# Refining a Nanobody Against a Helical Bacterial Protein

The target was a four-helix bundle protein from bacteria. The binder was a nanobody, a single-domain antibody that makes contact mainly through three loops, CDR1, CDR2 and CDR3.

Target sequence: MIFPSDERYALSDQLKRSANAIIANIAESHGRYAYKDKVRVLYIARGEIVETRSHLAVAYGRDYIKQSTFTDLNRRYTMLTQSLNLYIKNLQSK

Starting nanobody: DVQLQESGGGLVQAGGSLRLSCAASGSSLSDILTGWWRQAPGKEREFVARINLFGTTTLADSVKGRFTISIDSAENTLALQMNRLKPEDTAVYYCFAFSGGFYWGQGTQVTVSS

Co-folded model of the target and the binder:
Amino acid sequence: MIFPSDERYALSDQLKRSANAIIANIAESHGRYAYKDKVRVLYIARGEIVETRSHLAVAYGRDYIKQSTFTDLNRRYTMLTQSLNLYIKNLQSK
Amino acid sequence: DVQLQESGGGLVQAGGSLRLSCAASGSSLSDILTGWWRQAPGKEREFVARINLFGTTTLADSVKGRFTISIDSAENTLALQMNRLKPEDTAVYYCFAFSGGFYWGQGTQVTVSS
Repeated sequence: MIFPSDERYALSDQLKRSANAIIANIAESHGRYAYKDKVRVLYIARGEIVETRSHLAVAYGRDYIKQSTFTDLNRRYTMLTQSLNLYIKNLQSK
Repeated sequence: DVQLQESGGGLVQAGGSLRLSCAASGSSLSDILTGWWRQAPGKEREFVARINLFGTTTLADSVKGRFTISIDSAENTLALQMNRLKPEDTAVYYCFAFSGGFYWGQGTQVTVSS
């Protein structure tokens, strides 16, 4: 996957920030001791996924990215959402 | 389940370089969140580097400009190129992946002598 060379578009910056926040919050949850704190941080990550997918949809609607790129990223974020929900469920069962 | 195996650690003099590799099976690294953490003796595990699903890399401030992270999709391996190593980089380095949970390799020791 390759973005245009000018990734400084305002939308591109928003995508980068929200996408990086997903990973940051998932990683931060690993360092939290209490399972409730882990889950709280993971809920923040889930919200960032929704934000990222919203920015992705806008980028596609404005023709900033190809349909093939949108389809592939959308599939990947669907998989990530499923992974995150499974992990949260597993933590809550402890 | 994702299985991860690190390699490439060792003893190196300050200012030197090492390249760590993490072989993955069970999932394509391009489809999941992956990166490197490290743990120095007596310290908590700390973030080193990661790649998001766009392929955008993020590095910890302490390693920016010295370390580079990349994925070889054909080999399904994650690499960490470490340049201008410092004694404070001494740690066990762990490859991680997030896929329904955290998966960790067994770690590879990096020791930087002054």

Residues are numbered sequentially along each chain as shown, not by an antibody scheme. Every structure and every effect on binding described here was computed by a structure prediction model that judged the interface; nothing was measured.

In the starting model, the nanobody lay across the target's helices. In CDR1, Asp31 formed a salt bridge with target Arg75 and Arg76, the backbone of Ser30 hydrogen-bonded to Arg76, and Leu33 sat against Ile23 and Leu80. In CDR2, Phe54 filled a pocket lined by target residues including Leu15, Ala19, Leu73 and Tyr77, while Leu53 lay beside Arg76, Tyr77 and Leu80. In CDR3, Phe98 and Phe102 covered a greasy stretch around Ile26 and Tyr87. Each mutant below was built on the baseline, meaning the best design up to that point.

## 1. S99R and G100N

Both substitutions fell in CDR3. Ser99 made only slight contact with target Ser83, and Gly100 hydrogen-bonded to Ser83 through its backbone. Think of the pair as a predicted downgrade to binding; the baseline stayed as it was. The model gave no dependable placement for either new residue, so the contacts cannot explain the result. Two larger polar side chains, one of them charged, may have been hard to fit here.

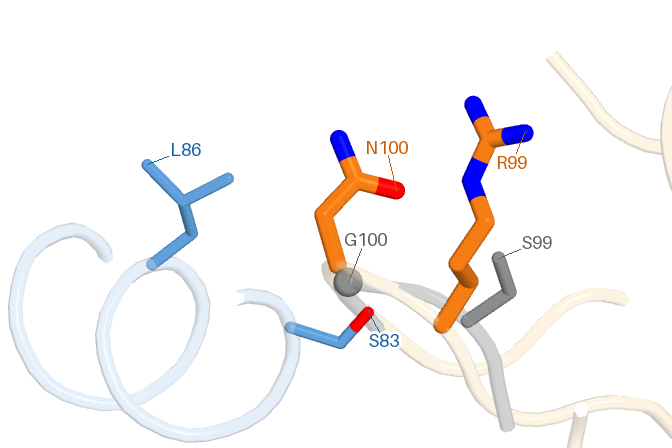
Close-up of S99R and G100N near target Ser83 and Leu86, with old side chains in gray, new ones in orange and target residues in blue. In every panel, a dashed line is a polar contact in that particular model; the discussion ignores those that don't recur across predictions.

## 2. R50H

Arg50, in CDR2, rested against target Ile23 and Ala24. The R50H variant was thought to leave this binder far better able to bind the target, and it became the new baseline. His50 kept its contact with Ile23 and gave up the one with Ala24. A likely reason is that histidine, smaller and less strongly charged than arginine, was easier to place against greasy Ile23.

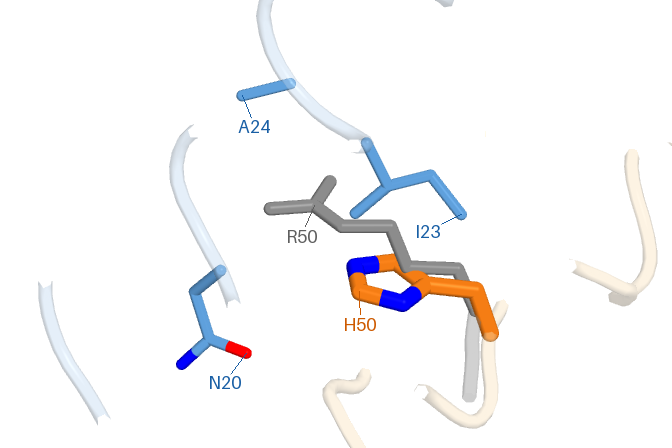
Close-up of R50H beside target Asn20, Ile23 and Ala24.

## 3. N52T and F102W

In CDR2, Asn52 hydrogen-bonded to target Asn20. In CDR3, Phe102 lay against Ile26, His30 and Tyr87. With the R50H design as the baseline, the pair raised predicted affinity for the target, and both substitutions were carried forward. Trp102 kept the earlier contacts, reached Ala27 as well, and gained a hydrogen bond to His30. Thr52 moved to Ala19, and nearby Thr58 now hydrogen-bonded to Asn20. Tryptophan's larger aromatic surface and its ability to hydrogen-bond probably helped, though the two substitutions were not separated.

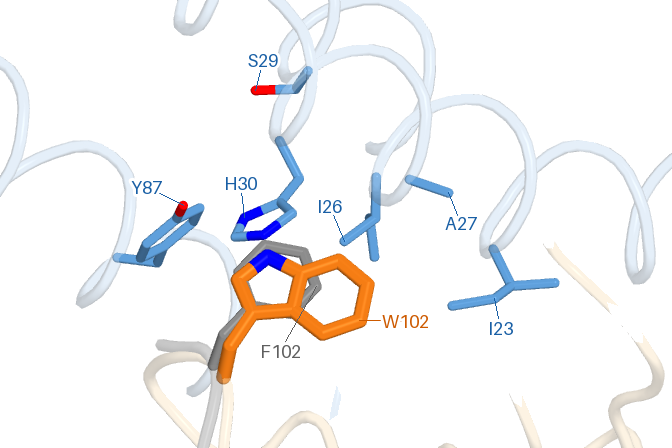
Close-up of F102W among target Ile23, Ile26, Ala27, Ser29, His30 and Tyr87.

## 4. D31E and G100D

Asp31, in CDR1, held its salt bridge with target Arg75 and Arg76, and Gly100 kept its backbone hydrogen bond to Ser83. Calculations indicated that D31E with G100D disfavored complex formation with the target, so the baseline was unchanged. Glu31 still paired with Arg75 but only lay alongside Arg76. Asp100 lost the backbone bond and grazed Ser83, Leu86 and Tyr87. The longer acid may have suited the two arginines less well, but either substitution could have been responsible.

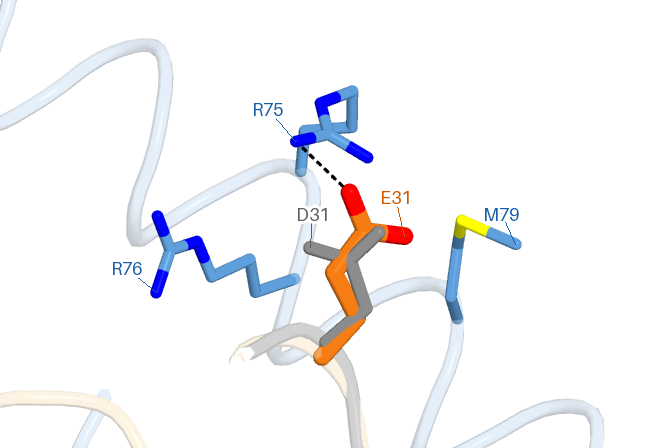
Close-up of D31E facing target Arg75, Arg76 and Met79.

## 5. L53P and G100A

Leu53, in CDR2, touched target Arg76, Tyr77 and Leu80 and hydrogen-bonded to Arg76 through its backbone. Gly100 again offered its backbone to Ser83. Swap in L53P and G100A, and the binder ended up much weaker by prediction; neither was kept. The model could not settle either new residue at the interface. Proline is smaller than leucine and stiffens the backbone, which may have upset the contacts around Arg76, but the effect of G100A was not isolated.

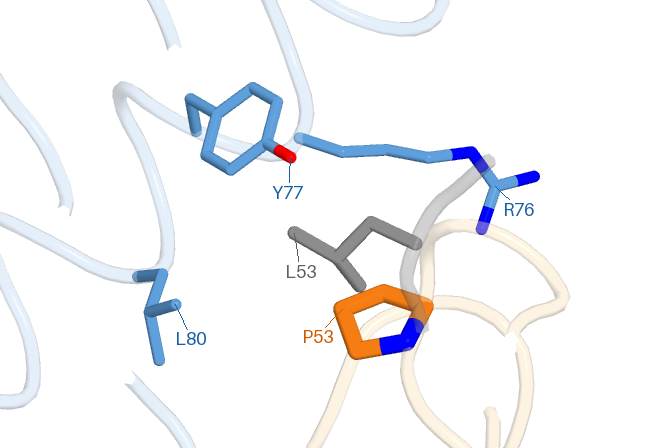
Close-up of L53P by target Arg76, Tyr77 and Leu80.

## 6. T56S and F98W

Thr56, in CDR2, leaned on target Lys16. Phe98, in CDR3, covered Ile26, Leu84 and Tyr87. Think of T56S with F98W as an upgrade to predicted binding, and both joined the baseline. Trp98 held Phe98's contacts and added Leu80 and Ser83, while Ser56 only brushed Lys16. Gly100's backbone bond to Ser83 disappeared, so that bond was not essential to a better prediction. The larger aromatic ring at 98 was the likelier source of the gain, since the change at 56 weakened a contact.

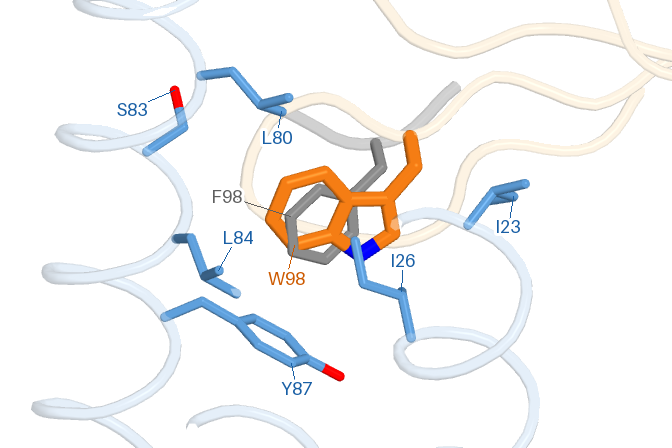
Close-up of F98W against target Ile23, Ile26, Leu80, Ser83, Leu84 and Tyr87.

## 7. T52N and W102F

These substitutions restored the starting residues at both positions. Thr52 sat on target Ala19, and Trp102 covered Ile23, Ile26, Ala27 and His30, with a hydrogen bond to His30. The T52N and W102F variant was thought to be far less able to bind the target, and the baseline stood. Asn52 regained a hydrogen bond to Asn20, but Phe102 lost both Ile23 and the bond to His30. Phenylalanine has no polar group with which to replace that bond, a plausible part of the loss.

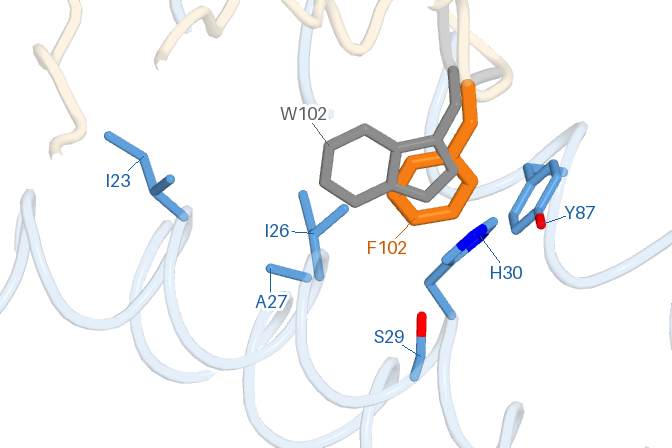
Close-up of W102F near target Ile23, Ile26, Ala27, Ser29, His30 and Tyr87.

## 8. W98V

This mutant changed Trp98 alone, the CDR3 residue set against target Ile26, Leu80, Ser83, Leu84 and Tyr87. With the T56S and F98W design as the baseline, W98V sharply lowered predicted affinity for the target and was dropped. The model found no reliable position for Val98. Valine is greasy but small and not aromatic, so it probably could not cover the same surface.

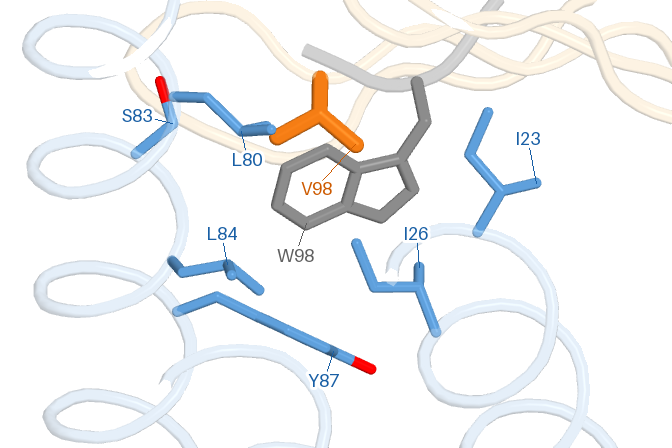
Close-up of W98V at target Ile23, Ile26, Leu80, Ser83, Leu84 and Tyr87.

## 9. L33F and S99T

Leu33, in CDR1, touched target Ile23 and Leu80, and Ser99 lay at the edge of Ser83. Calculations indicated that L33F with S99T strongly disfavored complex formation with the target, and the baseline was kept. Phe33 in fact touched more of the target, adding Ile22 and Ile26, while Thr99 found no lasting partner. Elsewhere, Phe54 lost Met1 and Trp98 lost Ser83. These modest shifts do not clearly explain so large a drop; the bulkier ring may have disturbed its neighbors.

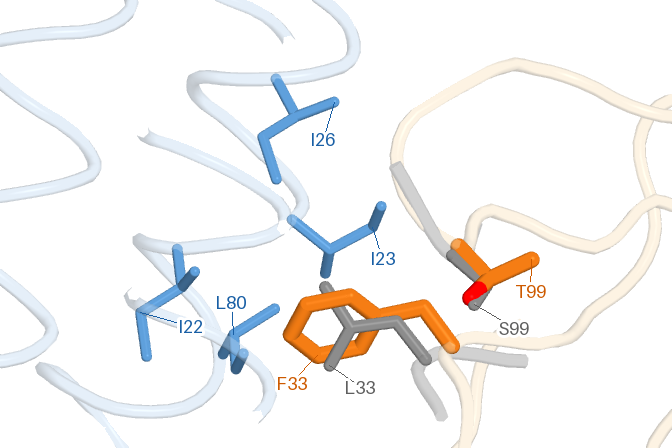
Close-up of L33F and S99T with target Ile22, Ile23, Ile26 and Leu80.

## 10. L53D and W98L

Leu53 still bordered target Arg76, Tyr77 and Leu80, with its backbone bond to Arg76, and Trp98 still covered the patch from Ile26 to Tyr87. Swap in L53D and W98L, and the binder ended up far weaker by prediction, so neither advanced. The nanobody also settled in a different pose, where Asp53 paired with Lys38 and hydrogen-bonded to Tyr87, and Leu98 touched Ile26 and Leu80. Putting a charge in place of a greasy side chain, and losing an aromatic one, may both have undermined the original arrangement.

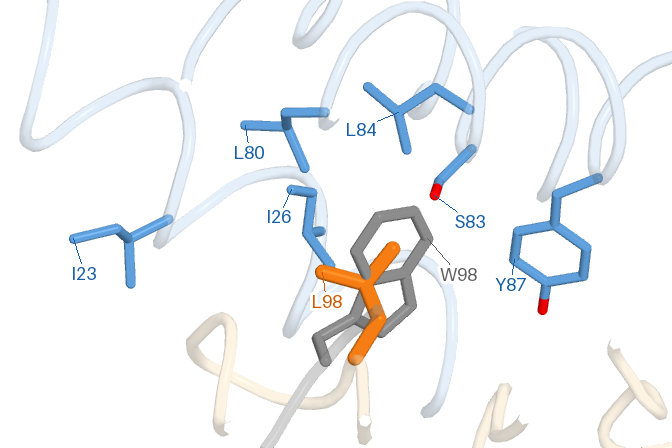
Close-up of W98L around target Ile23, Ile26, Leu80, Ser83, Leu84 and Tyr87.

## 11. F54W and S99F

Phe54, in CDR2, filled the pocket formed by target Met1, Leu15, Ala19, Leu73 and Tyr77. Ser99 had little more than a glancing contact with Ser83. Think of F54W with S99F as an upgrade to predicted binding; both entered the baseline. Phe99 now lay against Met79, Leu80 and Ser83, and Gly100's backbone bond to Ser83 returned. Trp54 kept Leu15 and Leu73 and met Lys16, but left the rest of its pocket. The new greasy contacts at 99 probably contributed, though the pair was not split.

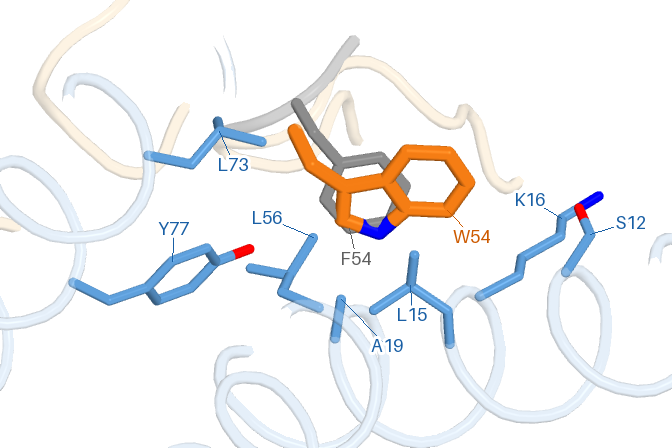
Close-up of F54W near target Ser12, Leu15, Lys16, Ala19, Leu56, Leu73 and Tyr77.

## 12. D31S

Asp31 was changed alone, taking away the partner of target Arg75 and Arg76. The D31S variant was thought to be far less able to bind the target, and the baseline was retained. Ser31 had no trustworthy placement in the model. Serine carries no charge, so it could not form a salt bridge with the arginines, which is the likely reason for the loss.

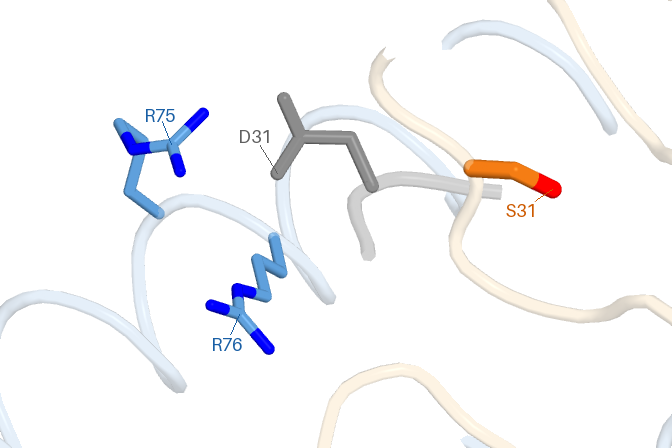
Close-up of D31S, laid onto the earlier design's pose, beside target Arg75 and Arg76.

## 13. S30Y and T52M

Ser30, in CDR1, hydrogen-bonded to target Arg76 through its backbone, and Thr52 rested on Ala19. With the F54W and S99F design as the baseline, this pair greatly lowered predicted affinity for the target and was set aside. Neither Tyr30 nor Met52 could be placed with confidence, so the contacts offer no explanation. Both newcomers are much larger than the residues they replaced, and crowding is one possibility.

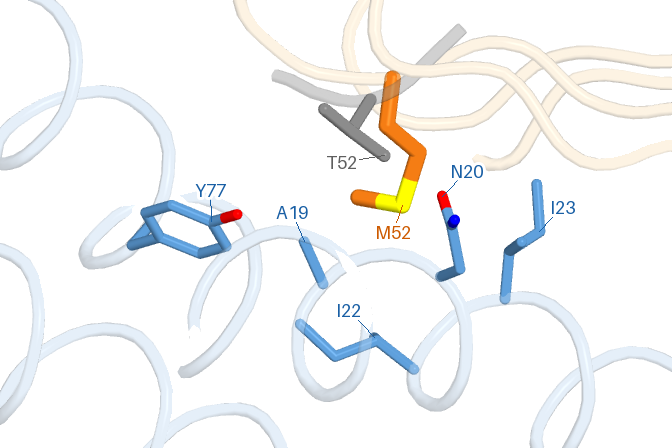
Close-up of T52M by target Ala19, Asn20, Ile22, Ile23 and Tyr77.

## 14. T52D and W98F

Thr52 touched target Ala19, while Trp98 covered Ile26, Leu80, Leu84 and Tyr87. Calculations indicated that T52D with W98F strongly disfavored complex formation with the target, leaving the baseline in place. Asp52 hardly met Ala19, and Phe98 no longer reached Leu80. Phe99 also lost Met79 and Leu80, and Thr57 lost a backbone hydrogen bond to Lys16. A charge beside small, greasy Ala19 and a smaller ring at 98 could each have contributed.

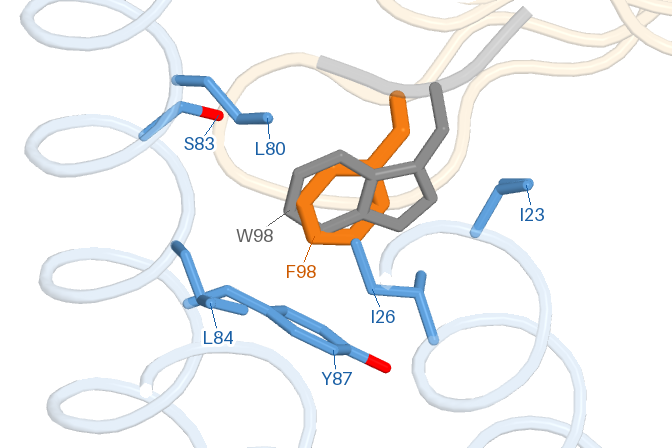
Close-up of W98F facing target Ile23, Ile26, Leu80, Ser83, Leu84 and Tyr87.

## 15. T57S and G100T

Thr57, in CDR2, hydrogen-bonded to target Lys16 through its backbone, as Gly100 did to Ser83. Swap in T57S and G100T, and the binder ended up weaker by prediction; the baseline did not change. Ser57 preserved its backbone bond, but Thr100 lost the one to Ser83 and only skimmed Ser83, Leu86 and Tyr87. The added side chain at 100 was the likelier problem, given that position 57 kept its contact.

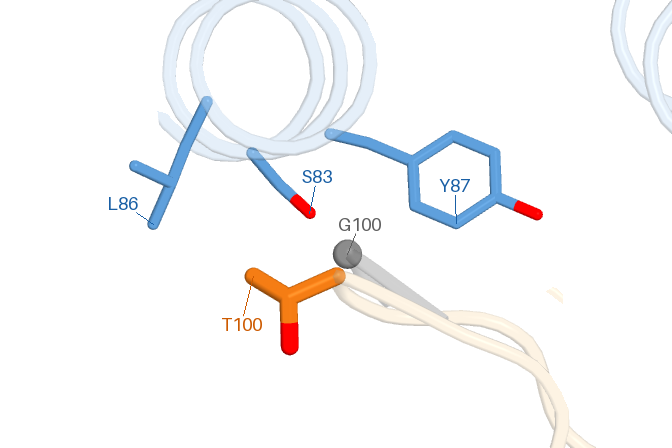
Close-up of G100T near target Ser83, Leu86 and Tyr87.

## 16. S56W and T58H

Ser56 touched target Lys16, and Thr58 hydrogen-bonded to Asn20. Think of S56W with T58H as a predicted downgrade to binding; neither was adopted. Trp56 and His58 kept those same partners, but Trp54 turned from Lys16 toward Leu56 and Ile65, and Thr57 lost its backbone bond to Lys16. Bulky Trp56 may have displaced its neighbors, though T58H was not tested alone.

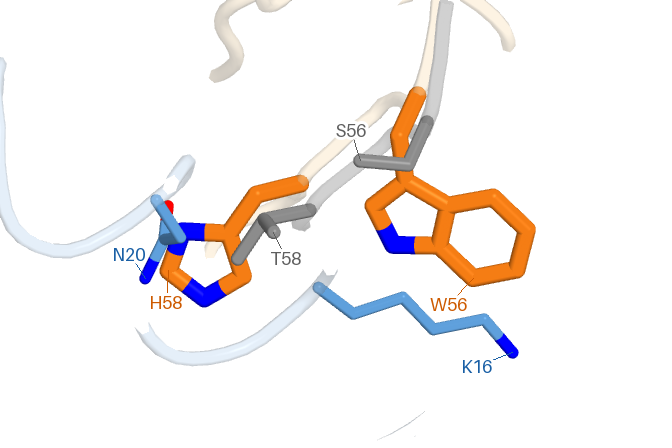
Close-up of S56W and T58H with target Lys16 and Asn20.

## The final design

The best design was the one reached with F54W and S99F. It carried R50H, N52T, F54W, T56S, F98W, S99F and F102W, and was predicted to bind far better than the start.

Final nanobody: DVQLQESGGGLVQAGGSLRLSCAASGSSLSDILTGWWRQAPGKEREFVAHITLWGSTTLADSVKGRFTISIDSAENTLALQMNRLKPEDTAVYYCFAWFGGWYWGQGTQVTVSS

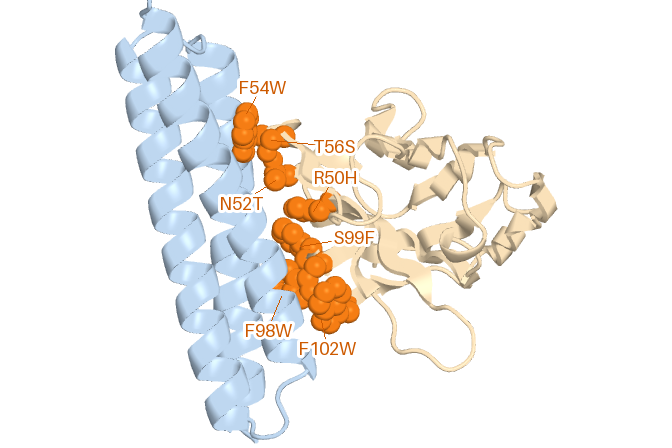
The whole final complex, with the target in pale blue, the binder in pale orange and the side chains that differ from the start as orange spheres.

## What this target wants from a binder

The predictions favored broad aromatic side chains in CDR3 over the target's greasy helical surface. Position 98 had the clearest case for tryptophan: valine alone was much worse, and leucine and phenylalanine also fared badly, though in pairs. Tryptophan at 102 could also hydrogen-bond to target His30, and phenylalanine at 99 did better than arginine or threonine, but these comparisons too came from paired substitutions.

At position 31, an acid was favored opposite target Arg75 and Arg76. Serine alone was much worse, and glutamate, tested with another change, did not improve on aspartate. Histidine at 50 was clearly preferred to arginine.

Other lessons are more tentative. Leucine at 53 looked worth keeping, since proline and aspartate both appeared in much weaker pairs. Glycine at 100 outlasted every replacement, none tested alone. Small threonine at 52 seemed to suit the space by Ala19 better than asparagine, methionine or aspartate. The predictions advised against charge in greasy spots, small side chains at 98, and bulk where the fit was already close.